The target is a DUF5655 domain-containing protein.

Target sequence: MAATAIERIQADDTAREIFEILQGALAQLGGHEIEEKQGSLHVTNGRAFLAIHPRSGAVLLNLVTSEPIVSERIRKTEQVSKNRWHNEIVIRTTAEVDAELAGWLRQAYALTT
Starting binder, the first working design: MKKVKYWIEYVYDWISRRSYINFFTEEGDSLSVEYSKNASKKEVAKAYKELLKEIKEYAKENGLELTQVKSKNQ

This is the structural model for those sequences.
């Protein structure tokens, strides 16, 4: 069996540090759970609003929002329904877990409330 | 009357685990209906008919002549 998503993140010093800061940002949103999936973590509050994928020296985030996030930091957007978009962003440093990302996480979290 | 292209997509949102039938237009407008991932063929057809009603009202409200294409880049 391949390593789990959390095992892969914890084994990579950079990804682990990013994930630690990211957990702090998630705590500021409100109640949530983190669920291990095959190859990723899903962050939920009744419904998933964020997927977290391990990458070498990085973490790939996929945020679910009601409108596309328009930024050069977003490498891909995909509309899944009228009010639901998937938005991919790669985080390569702890500094990239910043106020802008926190705002986008808040947008995604709002879909669950 | 304004002519607008549209397409229909069946999408499973693997993050939220929800299924949708989507109406998308070339101008960026959309309508959607949700159905159960375990829905019978009859239930999916009912959801589709519901979407068609919404499309009809959308076209009427906006003075549109809708032309269906296979996908966004058609």
């Amino acid at each position: 069996m391949a390593a789990t998503a959390i095992e892969r993140i914890q084994a990579d010093d950079t990804a682990r540090e990013i994930f630690e800061i990211l957990q702090g940002a998630l705590a500021q949103l409100g109640g949530h759970e983190i669920e291990e999936k095959q190859g990723s973590l899903h962050v939920t509050n009744g419904r998933a609003f964020l997927a977290i994928h391990p990458r070498s020296g990085a973490v790939l985030l996929n945020l679910v929002t009601s409108e596309p996030i328009v930024s050069e930091r977003i490498r891909k957007t995909e509309q899944v329904s009228k009010n639901r978009w998937h938005n991919e962003i790669v985080i390569r440093t702890t500094a990239e877990v910043d106020a802008e990302l926190a705002g986008w996480l808040r947008q995604a979290y709002a879909l669950t409330t | 009357m304004k002519k607008v292209k549209y397409w229909i997509e069946y999408v499973y949102d693997w993050i939220s685990r929800r299924s949708y039938i989507n109406f998308f237009t070339e101008e960026g407008d959309s309508l959607s209906v949700e159905y159960s991932k375990n829905a019978s063929k009859k239930e999916v057809a009912k959801a589709y008919k519901e979407l068609l009603k919404e499309i009809k009202e959308y076209a009427k409200e906006n003075g549109l002549e809708l032309t269906q294409v296979k996908s966004k880049n058609q």

Nothing here was measured at the bench: the structures and the effects on binding are all computed predictions.

How would S30A, on the binder's third strand, change its engagement with the target? It is predicted to strengthen engagement, so Ala30 enters the working design. Ser30 rests against the target's Lys82, and Ala30 does the same, so the contacts themselves hardly explain the gain. One plausible reading is that a small apolar side chain suits this spot better than a hydroxyl with no hydrogen-bonding partner on the target.

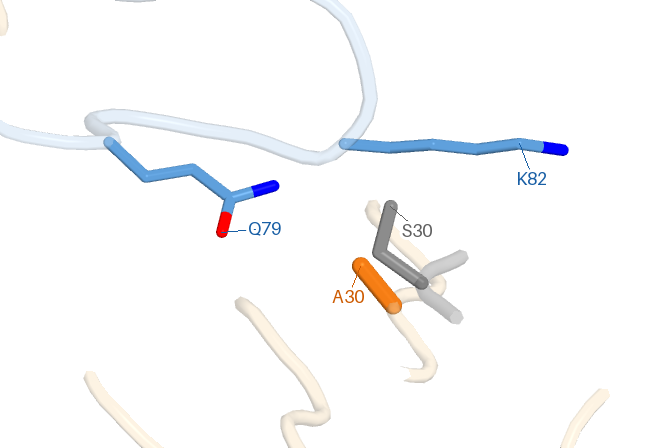
S30A in close-up, with the old side chain in gray, the new one in orange and the target's Gln79 and Lys82 in blue. These views use one predicted model apiece and draw its polar contacts as dashes; a bond that most other predictions lack is treated as absent in the text.

If you can, please tell me: with the R18M variant, does the binder become less sticky toward the target? No, it is predicted to be about equally sticky, and the working design keeps Arg18. On the binder's second strand, Arg18 sits near the target's Arg47, two positive charges together. Met18 removes that clash and lies against Arg47, while the binder's Ser16 and Tyr20 pick up hydrogen bonds. Against this, the binder's Asp13 loses its packing on the target's His86, which may be why the sum comes out even.

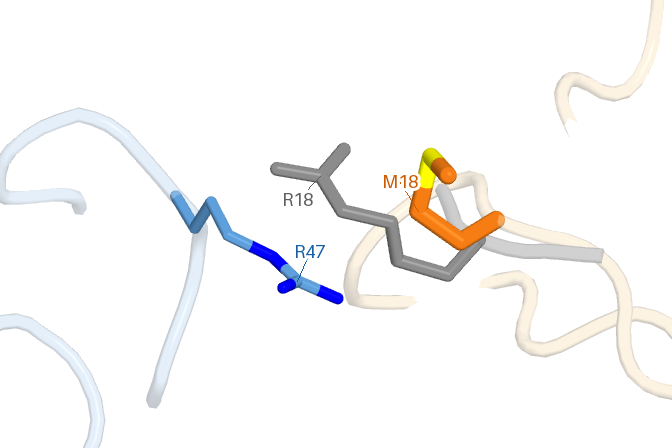
R18M in close-up, with the target's Arg47.

Could you be kind and say whether after R18Y, A30G and L31F together the binder attaches to the target better than before? No, it is predicted to attach less well, and the three substitutions are dropped. Tyr18 packs on the target's Arg47, and the binder's Tyr20, Phe24 and Gly28 all gain contacts nearby. Residue 31, on the third strand, has only a marginal contact with Lys82 before and after. The visible loss is at position 30, where glycine has no side chain to cover Lys82 as Ala30 did. That may contribute, but the step cannot separate the three.

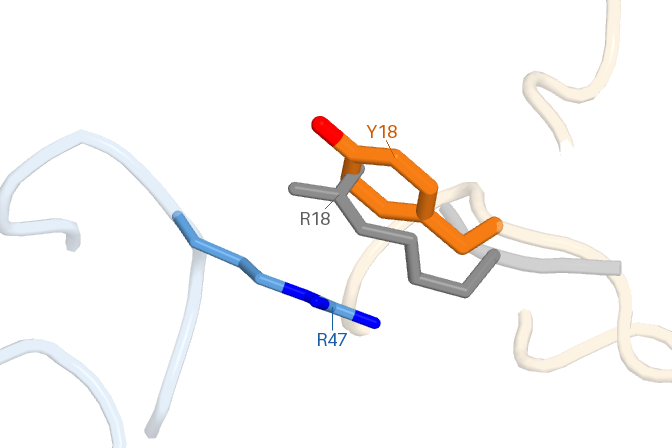
The R18Y part of the step in close-up, with the target's Arg47.

Could I trouble you to assess whether D13V turns this binder into a better or a worse binder? A far worse one, by prediction, so Asp13 stays. In the working design Asp13, on the first strand, packs on the target's Val80 and His86 and hydrogen-bonds to His86. The variant's placement on the target is not predicted with confidence, so its own contacts cannot be read. Valine is similar in size but has neither charge nor hydrogen-bonding groups, so the lost polar link to His86 is a likely cause.

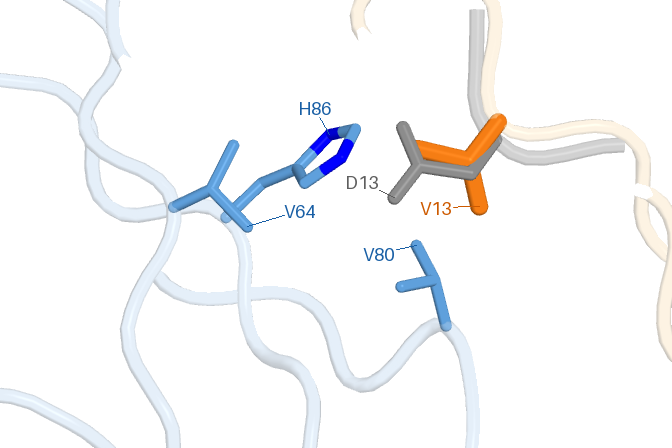
D13V laid onto the earlier design's pose, with the target's Val64, Val80 and His86.

State whether R18K, N22M and F24R, all on the binder's second strand, are favourable or unfavourable for binding when made together. Strongly unfavourable, the prediction says, and none is kept. Beforehand, Asn22 hydrogen-bonds to the backbone of the target's Val80 and packs on Ser81, while Phe24 packs on Gln79. Methionine cannot replace that hydrogen bond, and arginine swaps an aromatic ring for a charge. R18K merely keeps a positive charge near Arg47. With no dependable pose for the variant, the blame cannot be divided.

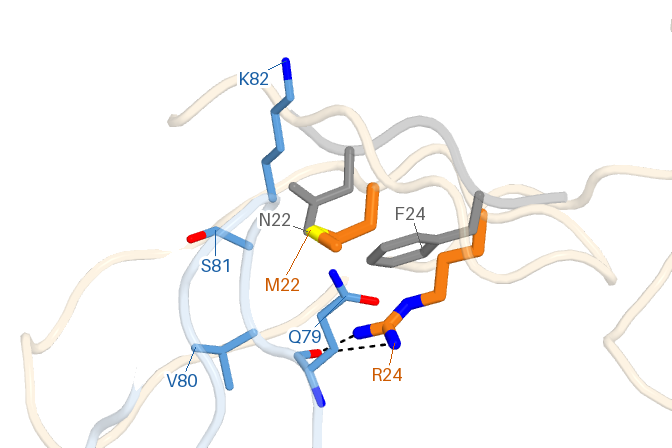
N22M and F24R in close-up, with the target's Gln79, Val80, Ser81 and Lys82.

How would I15Y change the binder's engagement with the target? It is predicted to weaken it severely, and Ile15 remains. This loop residue packs on the target's Ala48, Ala51, Asn62, Val64 and His86. Tyr15 gives up Ala48 and Val64, though it gains packing on His42 and a hydrogen bond to His53. Meanwhile the neighbouring Trp14 of the binder loses His53 and His86. A likely reason is that the larger, more polar ring fits this largely apolar pocket poorly and disturbs its neighbour.

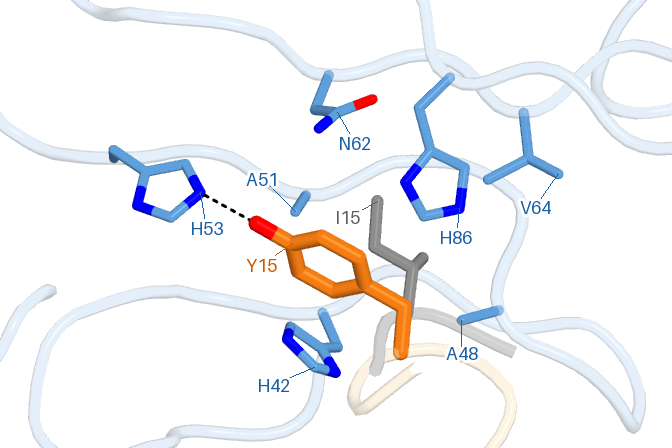
I15Y in close-up, with the target's His42, Ala48, Ala51, His53, Asn62, Val64 and His86.

If you can, please tell me: with V11Y, D13S and S32D made together, does the binder become less sticky toward the target? Yes, far less sticky by prediction, and the working design stands. Val11, on the first strand, packs on the target's Val80; Asp13 holds His86; Ser32, on the third strand, hydrogen-bonds to the backbone of Lys82 and packs on that residue. The model finds no reliable placement for the variant. Serine is polar but lacks aspartate's charge, which may matter at 13, yet the other two substitutions could be just as responsible.

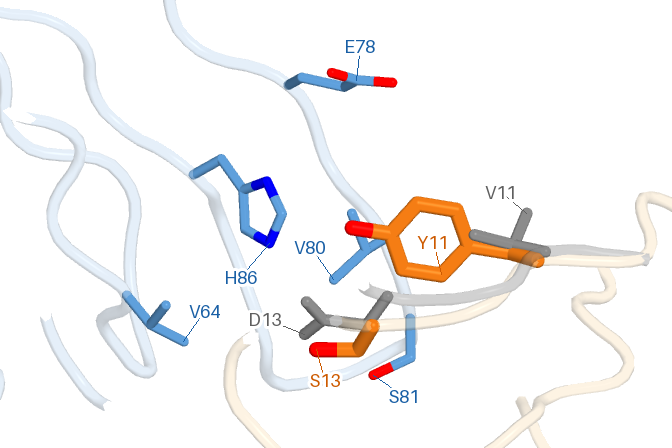
V11Y and D13S laid onto the earlier design's pose, with the target's Val64, Glu78, Val80, Ser81 and His86.

Could you be kind and say whether after D13W the binder attaches to the target better than before? No, it is predicted to attach far less well, and Asp13 is retained. The residue that packed on the target's Val80 and His86 and hydrogen-bonded to His86 becomes a large aromatic one, and the modelled pose is no longer trustworthy. Tryptophan brings bulk but no negative charge, so lost charge and excess size are both reasonable suspects.

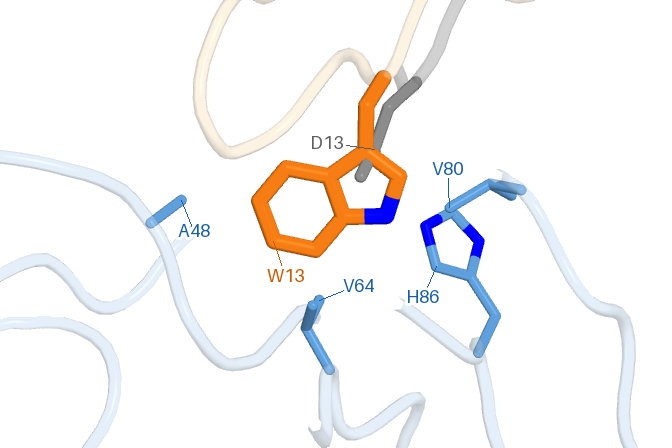
D13W laid onto the earlier design's pose, with the target's Ala48, Val64, Val80 and His86.

Could I trouble you to assess whether D13I, R18K and N22L together turn this binder into a better or a worse binder? A much worse one, according to the prediction, and all three are set aside. Two polar links are at stake: Asp13 to the target's His86, and Asn22 to the backbone of Val80. Isoleucine and leucine can supply neither, a probable reason for the drop, while R18K keeps the charge near Arg47. The variant's pose is too uncertain to show which loss counts most.

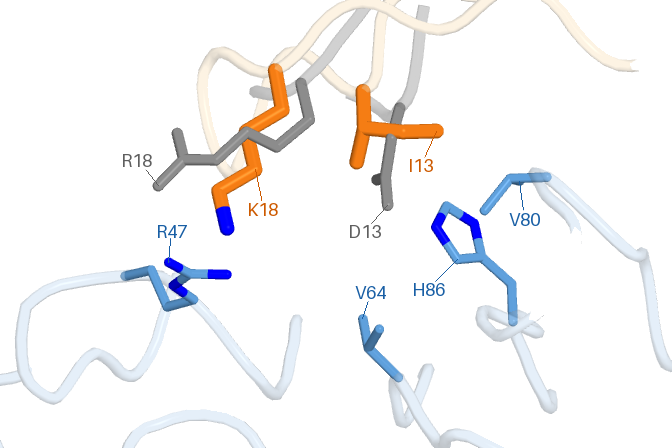
D13I and R18K laid onto the earlier design's pose, with the target's Arg47, Val64, Val80 and His86.

State whether V11T, R18Y and A30P, made together, are favourable or unfavourable for binding. Highly unfavourable, as predicted, so the working design does not move. The contacts do not account for this. Thr11 still packs on the target's Val80 and adds a hydrogen bond to its backbone, Tyr18 packs on Arg47, and Pro30 still covers Lys82. Elsewhere the binder's Glu34 gains a salt bridge with Arg47, and the one listed loss is Trp14's packing on His42. Proline often fits badly within a strand, which may be part of the answer, but the step does not isolate it.

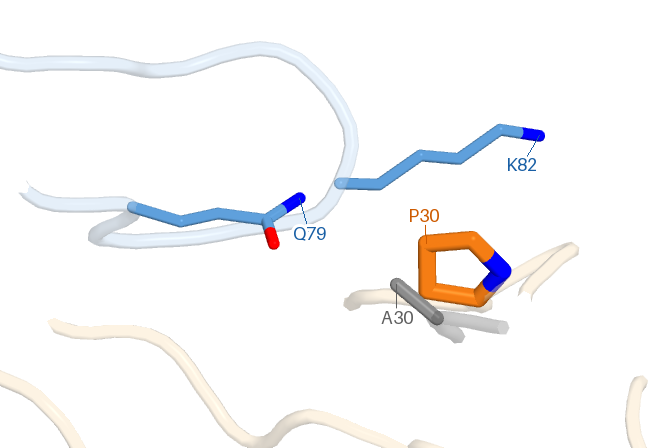
The A30P part of the step in close-up, with the target's Gln79 and Lys82.

How would N22H change the binder's engagement with the target? It is predicted to weaken it greatly, and Asn22 stays. This time the second-strand position is tested alone. Asn22 hydrogen-bonds to the backbone of the target's Val80 and packs on Ser81; with histidine, the binder's position becomes uncertain. Histidine is also polar, so polarity alone seems not to be enough. Its bulkier ring may not fit where the compact amide does.

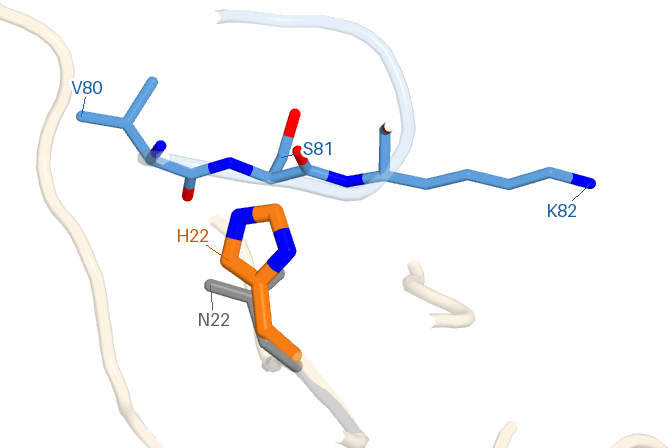
N22H laid onto the earlier design's pose, with the target's Val80, Ser81 and Lys82.

If you can, please tell me: with the D13Q variant, does the binder become less sticky toward the target? Yes, far less sticky, the model predicts, and Asp13 holds its place. Glutamine can still form hydrogen bonds, but it is longer than aspartate and uncharged, and no clear pose emerges. The negative charge beside the target's His86, or the shorter length, therefore looks important.

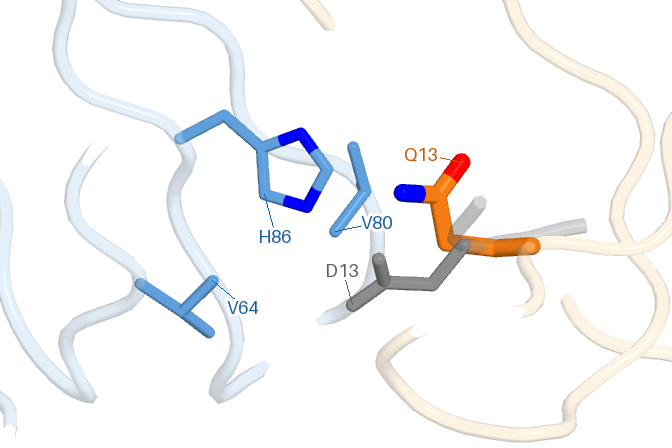
D13Q in close-up, with the target's Val64, Val80 and His86.

Could you be kind and say whether after R17E the binder attaches to the target better than before? Yes, it is predicted to attach better, and Glu17 joins the working design. On the second strand, Arg17 forms a salt bridge with the target's Glu35 but also sits close to the positively charged Lys37. Glu17 gives up the first and forms a salt bridge with Lys37 instead. Turning a repulsion into an attraction is the likely benefit. The binder's Tyr20 also gains a hydrogen bond to Arg47, and Ser16 packs there.

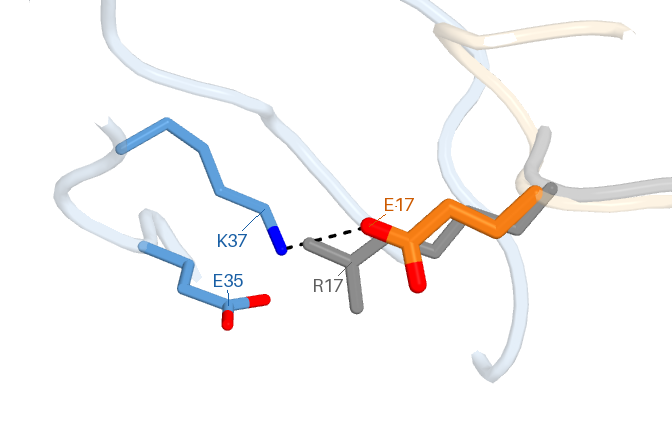
R17E in close-up, with the target's Glu35 and Lys37.

Could I trouble you to assess whether V11M, A30I and E34R together turn this binder into a better or a worse binder? A far worse one, by prediction, and none is carried forward. Val11 packs on the target's Val80, Ala30 on Lys82, and Glu34, on the third strand, forms a salt bridge with Arg47. Arginine at 34 would put like charges together, a plausible fault, but the larger side chains at 11 and 30 may also hurt. The variant's pose is too poorly defined to decide.

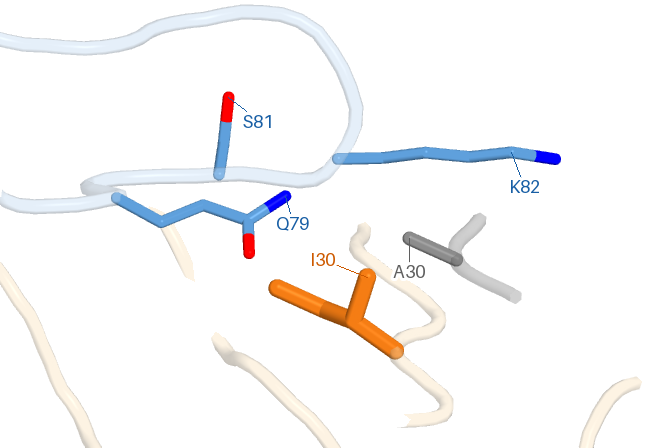
The A30I part of the step in close-up, with the target's Gln79, Ser81 and Lys82.

State whether W14Y, A59G and V69I, made together, are favourable or unfavourable for binding. Favourable, the prediction says, and all three enter the working design. In the loop, Trp14 packs on the target's His42, Ala51, His53 and His86. Tyr14 lets go of His42, keeps the other three, and adds hydrogen bonds to His53 and Asn62. Residue 59, in the helix, and residue 69, in a loop, have no steady contact with the target before or after. Tyrosine's hydroxyl among polar neighbours is thus a likely source of the gain, though not a proven one.

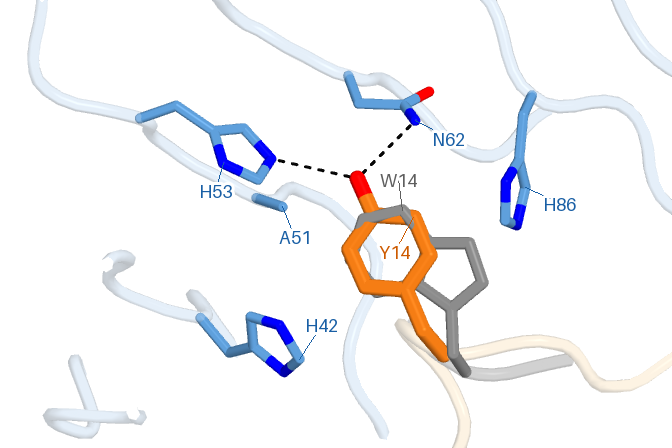
The W14Y part of the step in close-up, with the target's His42, Ala51, His53, Asn62 and His86.

How would D13E, I15L and L31V together change the binder's engagement with the target? They are predicted to weaken it drastically, and the working design is unchanged. Glu13 keeps its hydrogen bond to the target's His86 and even adds salt bridges with Arg47 and Arg84. Leu15 loses Asn62 and the backbone hydrogen bond that Ile15 makes to His42, though it now packs on His42. Residue 31 remains marginal. Contacts gained outnumber those lost, so they do not explain the fall; the altered shapes at 13 and 15 are only suspects.

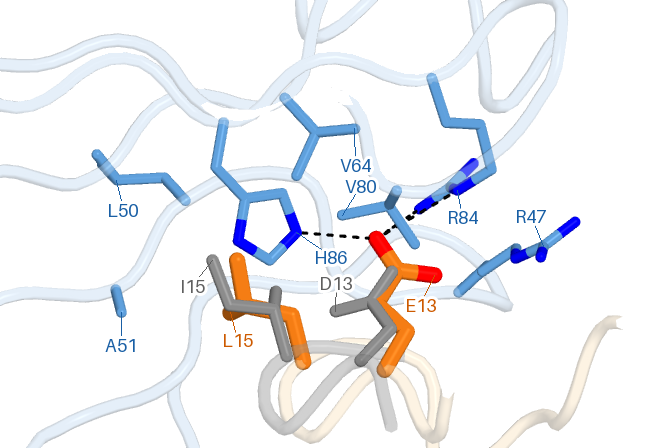
D13E and I15L in close-up, with the target's Arg47, Leu50, Ala51, Val64, Val80, Arg84 and His86.

If you can, please tell me: with D13E, I15L and E17P made together, does the binder become less sticky toward the target? Yes, it is predicted to be far less sticky, and the working design keeps Asp13, Ile15 and Glu17. Proline removes the negative charge that pairs with the target's Lys37, and it is an awkward residue in a strand. The first two substitutions also featured in the previous step's heavy loss, so proline cannot take sole blame, and no firm pose is available to settle it.

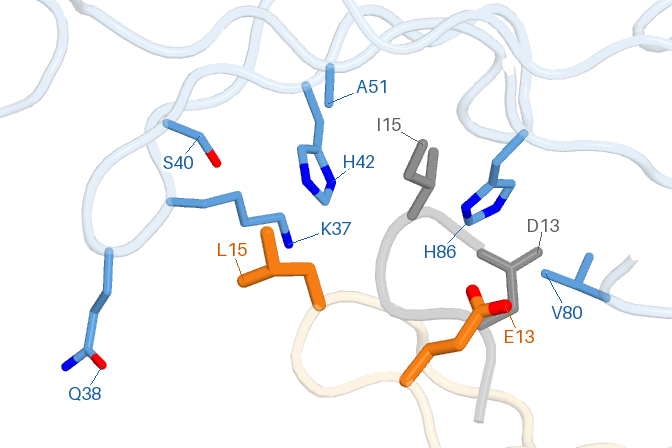
D13E and I15L laid onto the earlier design's pose, with the target's Lys37, Gln38, Ser40, His42, Ala51, Val80 and His86.

The working design at this point is the best overall. It carries S30A, R17E, W14Y, A59G and V69I, and is predicted to bind far better than the starting design.

Final binder: MKKVKYWIEYVYDYISERSYINFFTEEGDALSVEYSKNASKKEVAKAYKELLKEIKEYGKENGLELTQIKSKNQ

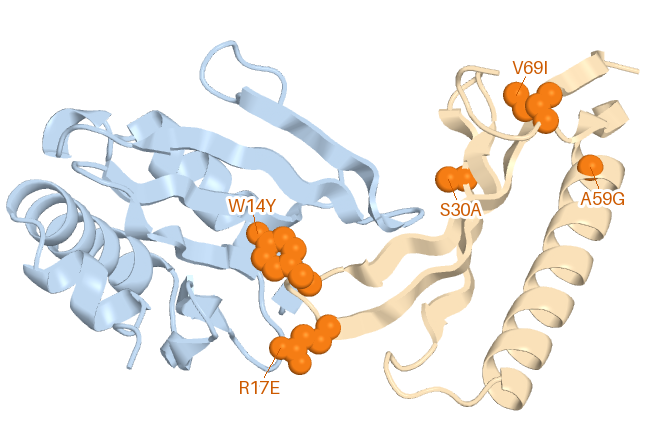
The whole final complex, with the target in pale blue, the binder in pale orange, and the side chains that differ from the start as orange spheres.

What, then, does this target want from a binder? The predictions favor a short, negatively charged side chain at 13, beside the target's His86 and Val80: valine, tryptophan and glutamine each fail there alone, while serine, isoleucine and glutamate fail only in company. They favor asparagine at 22, reaching the backbone of Val80; histidine fails alone, and methionine and leucine fail in combinations. At 15 they favor isoleucine in the mostly apolar pocket; tyrosine fails alone, while leucine's part is unresolved.

At 17 an acid suits the target's Lys37. At 14 an aromatic residue that can also hydrogen-bond looks promising near His53 and Asn62, with the caveat that W14Y arrived with two other substitutions. At 30 small, apolar alanine beats serine; glycine, proline and isoleucine appear only in losing combinations. Position 18 seems more forgiving, since methionine matches arginine. Val11, Phe24 and Ser32 also touch the target and are best left alone for now, as their replacements were never tested singly.

Above all, the predictions advise against removing the polar links at 13 and 22, crowding the pocket at 15, or placing positive charge beside Lys37. They also warn that a longer list of contacts does not guarantee a better predicted binder.